User: Which surface of RelE, an addiction module toxin from candidate phyla bacteria, does this nanobody cover?

Target: MRIPKTTKQFRRQYVKMSRSGNNIAKLEAVMKLLIRGDTLPARYKDHALKGVYHNLRDCHIEGDWLLLYELGTDHDGRKMVIFHATDTHENLFG

Starting nanobody: QWQLVESGGGLVQAGGSLRLSCTASGFVSRILFSAWYRQTAGNEREWVAFIDSDGDTEYAKSVKGRFTISRDNAKNTVYLQMNSLKPEDTAVYYCATLGVYRGEGLDEHWGQGTPVTVSS

Reply: It covers a helical face that includes target Arg11, Tyr14, Glu28, Met31, Lys32, Ile35 and Arg36, along with the N-terminal stretch from Met1 to Thr6 and a patch around Arg78. Numbering is sequential along each chain, with no antibody scheme. All structures and binding effects here are computed, and none has been tested experimentally.

User: What's the binding verdict on p.Arg30Lys?

Reply: Favorable: stronger binding is predicted. At this CDR1 position, arginine and lysine both form a salt bridge with target Glu28, so the contacts don't explain the gain. The variant becomes the parent sequence, the best so far and the basis for further replacements.

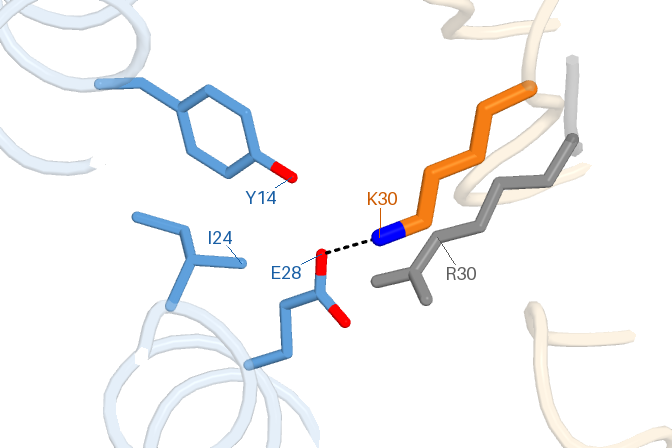
Binder p.Arg30Lys is shown with the old side chain gray, the new one orange, and target Tyr14, Ile24 and Glu28 blue. Each close-up shows one of several predicted models, with close polar atoms joined by dashes; the description keeps to bonds found in a majority of the models.

User: Real talk, is p.Phe33Ile + p.Glu108Asn bad news for binding?

Reply: No, predicted binding rises sharply. In CDR1, Phe33 lies against target Met31 and Ile35, whereas Ile33 meets target Lys32 and Ile35. In CDR3, Glu108 only grazes the target, while Asn108 rests on target Pro4 and hydrogen-bonds to its backbone. The pose also shifts, and neither replacement can take sole credit. Both are carried forward.

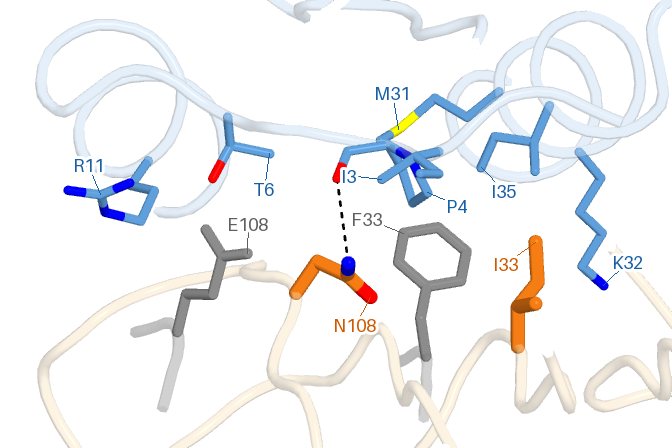
Binder p.Phe33Ile + p.Glu108Asn is shown with target Ile3, Pro4, Met31, Lys32 and Ile35.

User: Does p.Ile33Val + p.Glu58Ala reduce the binder's affinity?

Reply: No, modeled affinity seems to increase. The smaller Val33 still meets target Ile35 but eases away from Lys32. In CDR2, Ala58 gives up glutamate's salt bridge with target Arg36 and most of its contact with Met1. Binder Glu104 gains a backbone hydrogen bond to target Arg11, though the contacts don't clearly explain the improvement. Both replacements join the parent sequence.

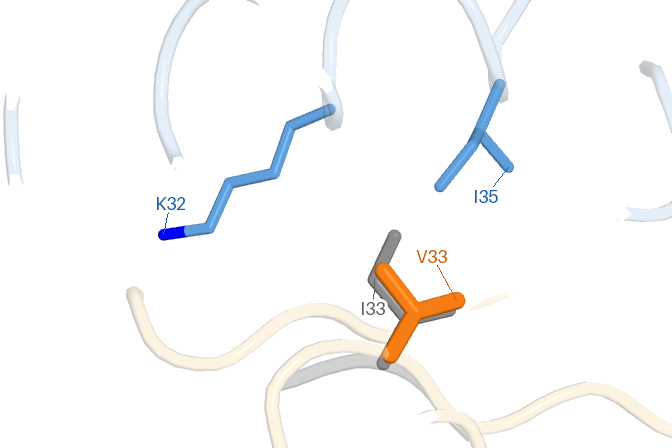
Binder p.Ile33Val is shown with target Lys32 and Ile35.

User: What is the expected binding outcome of p.Gly105Ser + p.Asp107Ser?

Reply: Probably diminished binding. In CDR3, Ser105 adds a hydrogen bond to the backbone of target Arg11, a residue glycine hardly reaches. Ser107, however, loses aspartate's salt bridge with that arginine and its hydrogen bond to target Thr6. Those losses may outweigh the gain, and neither replacement is kept.

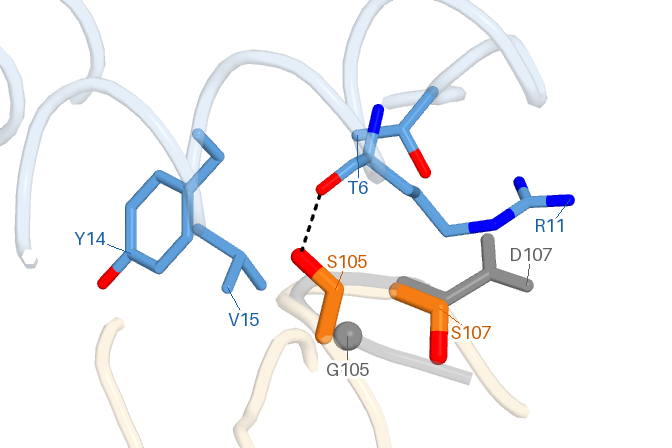
Binder p.Gly105Ser + p.Asp107Ser is shown with target Thr6, Arg11, Tyr14 and Val15.

User: Is p.Ser53Tyr + p.Gly105Tyr an improvement over the parent sequence?

Reply: No, it's predicted to be a large step backward. In the parent sequence, CDR2 Ser53 hydrogen-bonds to target Lys32, and Gly105 skims target Arg11. The variant has no reliable modeled placement. Bulky rings may not fit where small residues sit, but the two effects can't be separated.

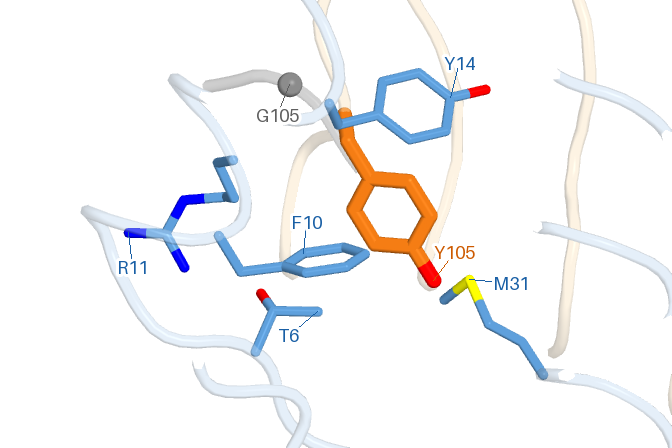
Binder p.Gly105Tyr is shown with target Thr6, Phe10, Arg11, Tyr14 and Met31.

User: What's the binding verdict on p.Asn108Met?

Reply: Unfavorable: weaker binding is predicted. Methionine still touches target Pro4 but cannot donate asparagine's hydrogen bond to its backbone, which suggests that this bond matters. The backbone bond between binder Glu104 and target Arg11 also disappears. Asn108 stays.

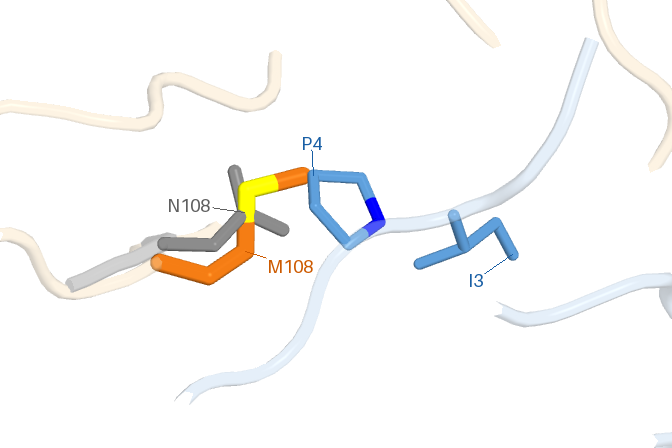
Binder p.Asn108Met is shown with target Ile3 and Pro4.

User: Is p.Leu32Gln bad news for binding?

Reply: Yes, predicted binding suffers badly. Binder Leu32, in CDR1, leans on target Glu28 and Lys32, probably along the nonpolar stems of their side chains. A polar amide may suit that spot poorly, but the variant's pose is too uncertain to describe new contacts. Leucine stays.

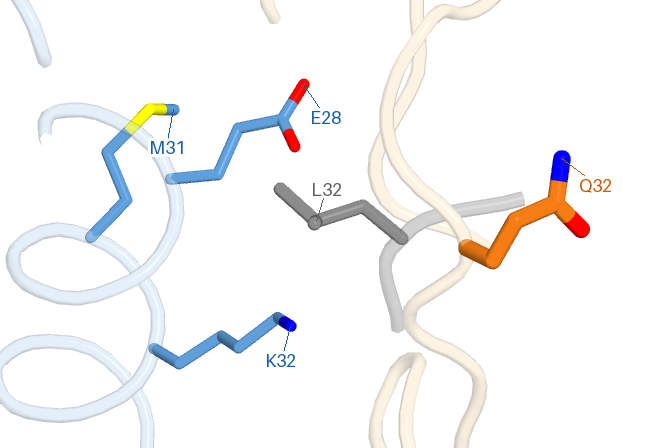
Binder p.Leu32Gln is laid onto the parent sequence's pose beside target Glu28, Met31 and Lys32.

User: Does p.Phe50Tyr reduce affinity for the target?

Reply: No, computed affinity seems to increase. At this CDR2 position, both rings lie against target Met1 and Arg36. The hydroxyl may suit the partly polar surroundings, although no new hydrogen bond appears to explain the gain. Tyr50 enters the parent sequence.

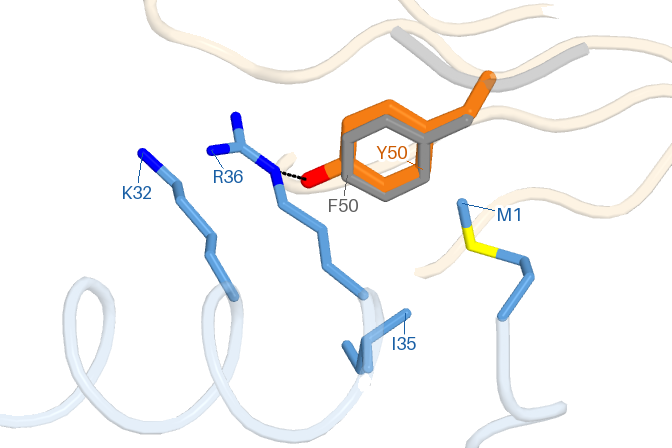
Binder p.Phe50Tyr is shown with target Met1, Lys32, Ile35 and Arg36.

User: What binding outcome is expected of p.Glu104Trp + p.Leu106Trp?

Reply: Probably greatly diminished binding. In CDR3, Trp104 loses the backbone hydrogen bond to target Arg11. Trp106 keeps leucine's contacts with target Thr6, Tyr14 and Met31 and adds Phe10 and Glu28. Yet binder Asp107 loses its bonds to target Thr6 and Arg11, so the extra bulk may disturb the loop. Neither replacement is kept.

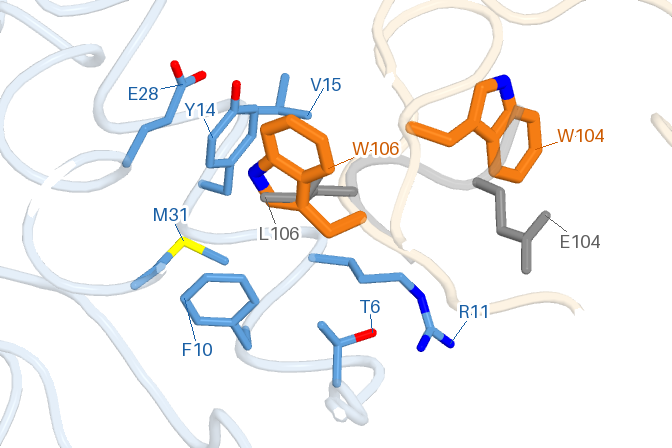
Binder p.Glu104Trp + p.Leu106Trp is shown with target Thr6, Phe10, Arg11, Tyr14, Glu28 and Met31.

User: Does p.Tyr50Glu improve on the parent sequence?

Reply: No, it's a predicted step backward. Glutamate keeps contact with target Met1 and forms a salt bridge with target Arg36. That charge pair apparently doesn't make up for the broad ring lying against both residues, so Tyr50 stays.

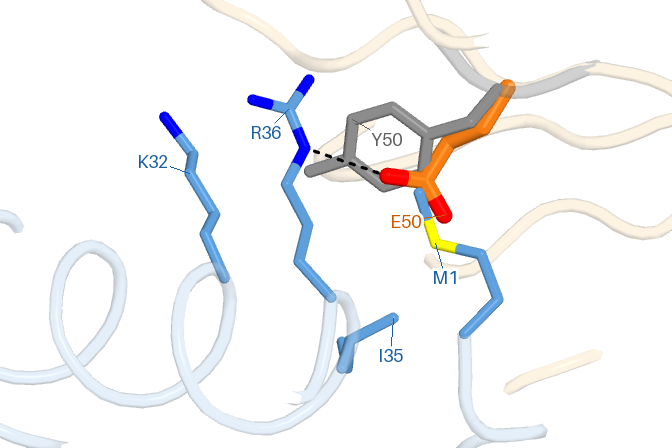
Binder p.Tyr50Glu is shown with target Met1, Lys32, Ile35 and Arg36.

User: What's the verdict on p.Leu32Ile?

Reply: Indifferent: no real change in predicted binding. Isoleucine, equally large and nonpolar, meets target Glu28 and Lys32 just as leucine does. The parent sequence keeps Leu32.

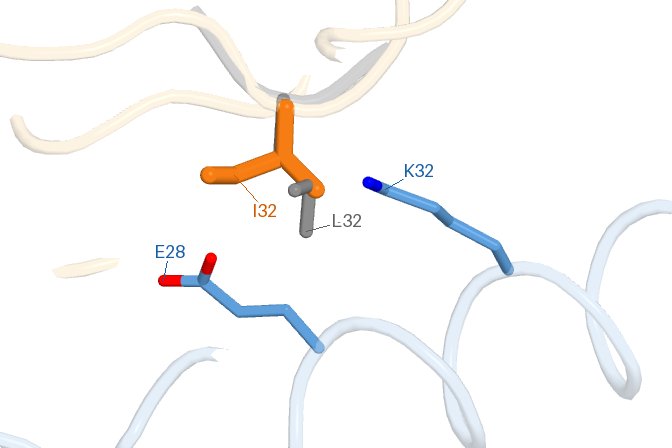
Binder p.Leu32Ile is shown with target Glu28 and Lys32.

User: Plainly, is p.Asp107Trp bad news for binding?

Reply: Yes, modeled binding falls steeply. Tryptophan still touches target Arg11 but loses the salt bridge to it and the hydrogen bond to target Thr6. This single replacement supports the idea that a short, negatively charged side chain matters here. Asp107 stays.

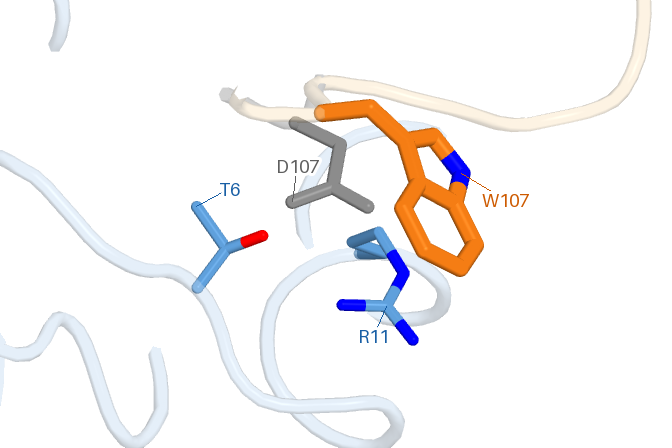
Binder p.Asp107Trp is shown with target Thr6 and Arg11.

User: Does p.Leu32Lys lower the binder's affinity?

Reply: Yes, predicted affinity seems to decrease. The new lysine forms a salt bridge with target Glu28, but binder Lys30 loses its own, as though they compete for one partner. Leucine's contact with target Lys32 goes too. The parent sequence is unchanged.

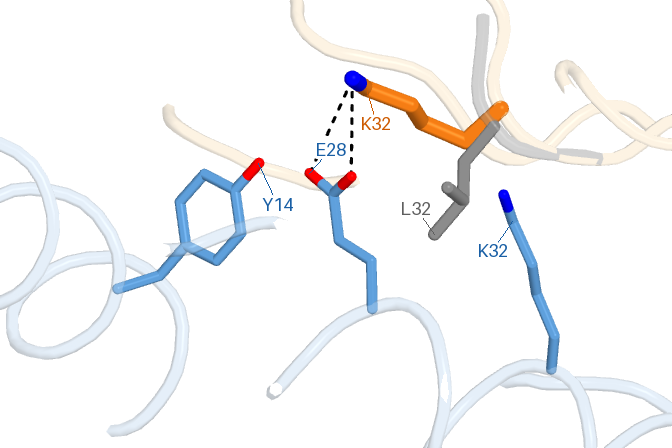
Binder p.Leu32Lys is shown with target Tyr14, Glu28 and Lys32.

User: What is the expected outcome of p.Asp52Glu + p.Leu106Phe?

Reply: Much weaker binding is expected. In CDR2, Glu52 stays against target Lys32 and adds a salt bridge with target Arg36, while Phe106 adds target Phe10 to leucine's contacts. However, binder Asp54 loses its salt bridge with target Lys32, and binder Glu104 its backbone bond to target Arg11. Either larger side chain could be unsettling its neighbors, and neither is kept.

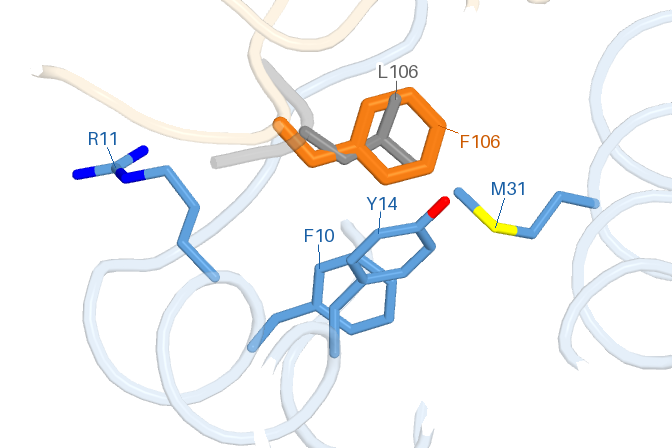
Binder p.Leu106Phe is shown with target Phe10, Arg11, Tyr14 and Met31.

User: Is p.Leu32Gln + p.Val33Tyr an improvement over the parent sequence?

Reply: No, the prediction is a large step backward. Binder Gln32 touches target Glu28 but no longer Lys32. Tyr33 reaches target Met1, Pro4 and Ile35, where the parent's valine makes only glancing contact, and binder Ser53 loses its hydrogen bond to target Lys32. Gln32 fares very poorly by itself, so tyrosine's share is unclear. Both are dropped.

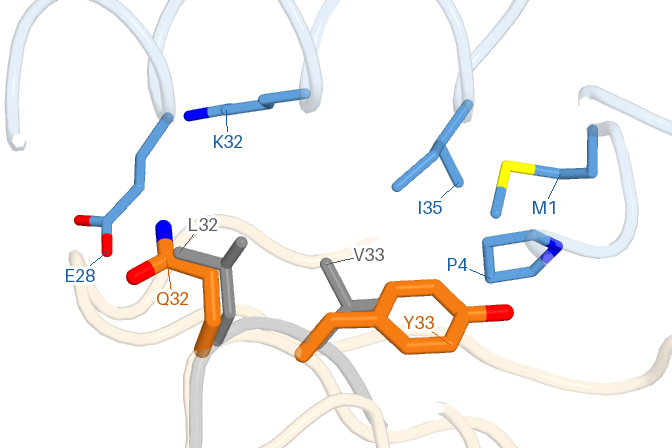
Binder p.Leu32Gln + p.Val33Tyr is shown with target Met1, Pro4, Glu28, Lys32 and Ile35.

User: What's the binding verdict on p.Tyr50Gln?

Reply: Unfavorable: far weaker binding is predicted. Glutamine stays by target Met1 and hydrogen-bonds to the backbone of target Arg2, but leaves Arg36. The pose shifts, separating binder framework residues Tyr37 and Trp47 from target Ile3 and Met1, respectively. The ring may help seat the whole nanobody, and it stays.

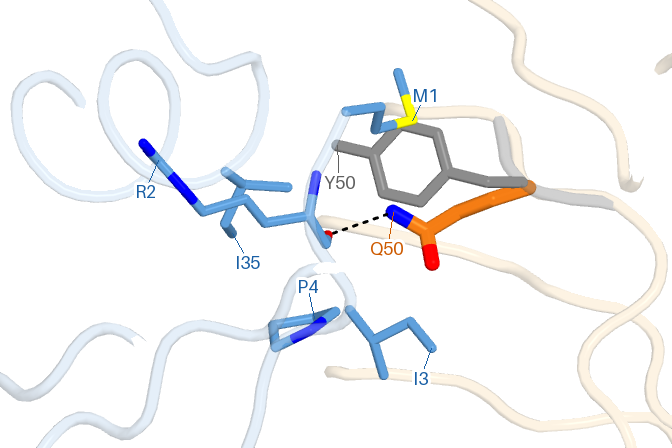
Binder p.Tyr50Gln is shown with target Met1, Arg2, Ile3, Pro4 and Ile35, with the old binder laid onto the new pose.

User: Is p.Asp56Glu + p.Leu106Trp bad news for binding?

Reply: Yes, predicted binding suffers greatly. In CDR2, Asp56 only brushes target Arg36, and Glu56 finds no lasting partner. Trp106 again adds target Phe10 and Glu28, while binder Glu104 and Asp107 lose their hydrogen bonds to target Arg11 and Thr6, respectively. Bulk at binder position 106 is a plausible cause, though it isn't isolated. Neither replacement is kept.

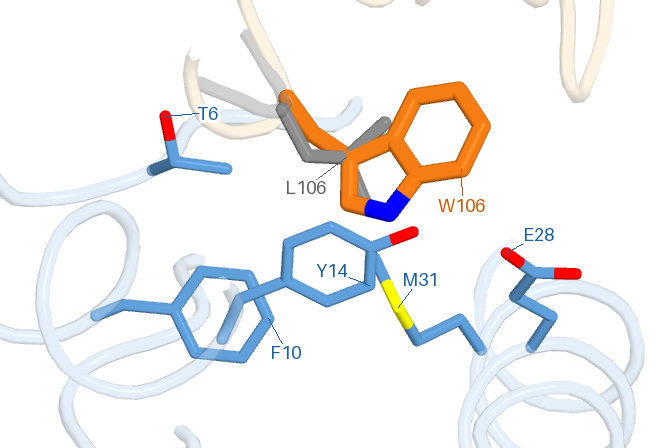
Binder p.Leu106Trp is shown with target Thr6, Phe10, Tyr14, Glu28 and Met31.

User: Does p.Leu32Met reduce affinity?

Reply: No, modeled affinity seems steady. Methionine keeps contact with target Glu28 and trades target Lys32 for Met31, consistent with a site that accepts several nonpolar shapes. Leu32 stays.

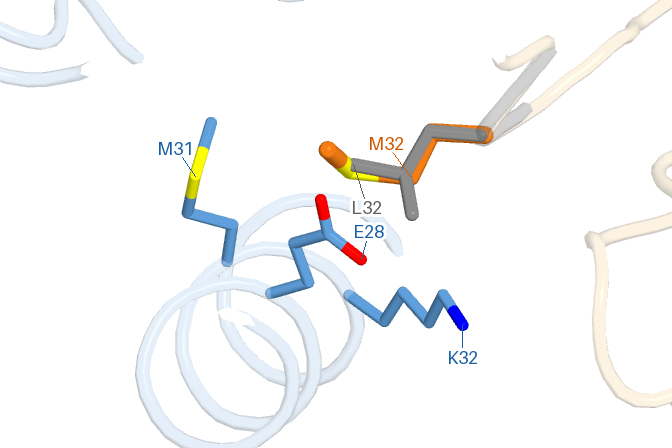
Binder p.Leu32Met is shown with target Glu28, Met31 and Lys32.

User: Which design ranks best overall?

Reply: The one carrying p.Arg30Lys + p.Phe33Val + p.Phe50Tyr + p.Glu58Ala + p.Glu108Asn. It is predicted to bind far better than the start, and its interface is modeled with confidence.

Sequence: QWQLVESGGGLVQAGGSLRLSCTASGFVSKILVSAWYRQTAGNEREWVAYIDSDGDTAYAKSVKGRFTISRDNAKNTVYLQMNSLKPEDTAVYYCATLGVYRGEGLDNHWGQGTPVTVSS

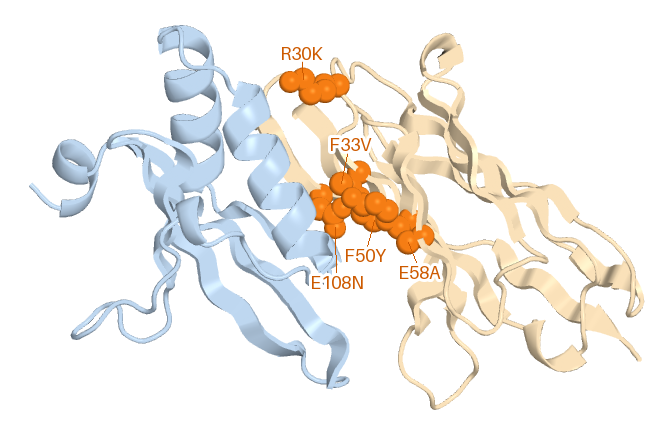
The whole complex shows the target in pale blue and the binder in pale orange, with side chains that differ from the start as orange spheres.

User: What does this target want from a binder?

Reply: In CDR3, the predictions favor Asp107 for pairing with target Arg11 and Thr6, Asn108 for bonding to the backbone of target Pro4, and Leu106 against target Tyr14 and Met31.

In CDR1, they favor Lys30 opposite target Glu28, and nonpolar leucine, isoleucine or methionine at position 32. In CDR2, they favor a ring at 50, preferably tyrosine, across target Met1 and Arg36, with binder Asp52, Ser53 and Asp54 retained around target Lys32. Small residues at binder positions 33 and 58 do well, though only as parts of paired replacements.

The predictions argue against glutamine or lysine at binder position 32, glutamate or glutamine at 50, and losing the polar bonds at 107 or 108. Aromatic residues at 104 to 106 also fare poorly, though always in paired replacements. An added contact or salt bridge tends not to help when it displaces those already in place.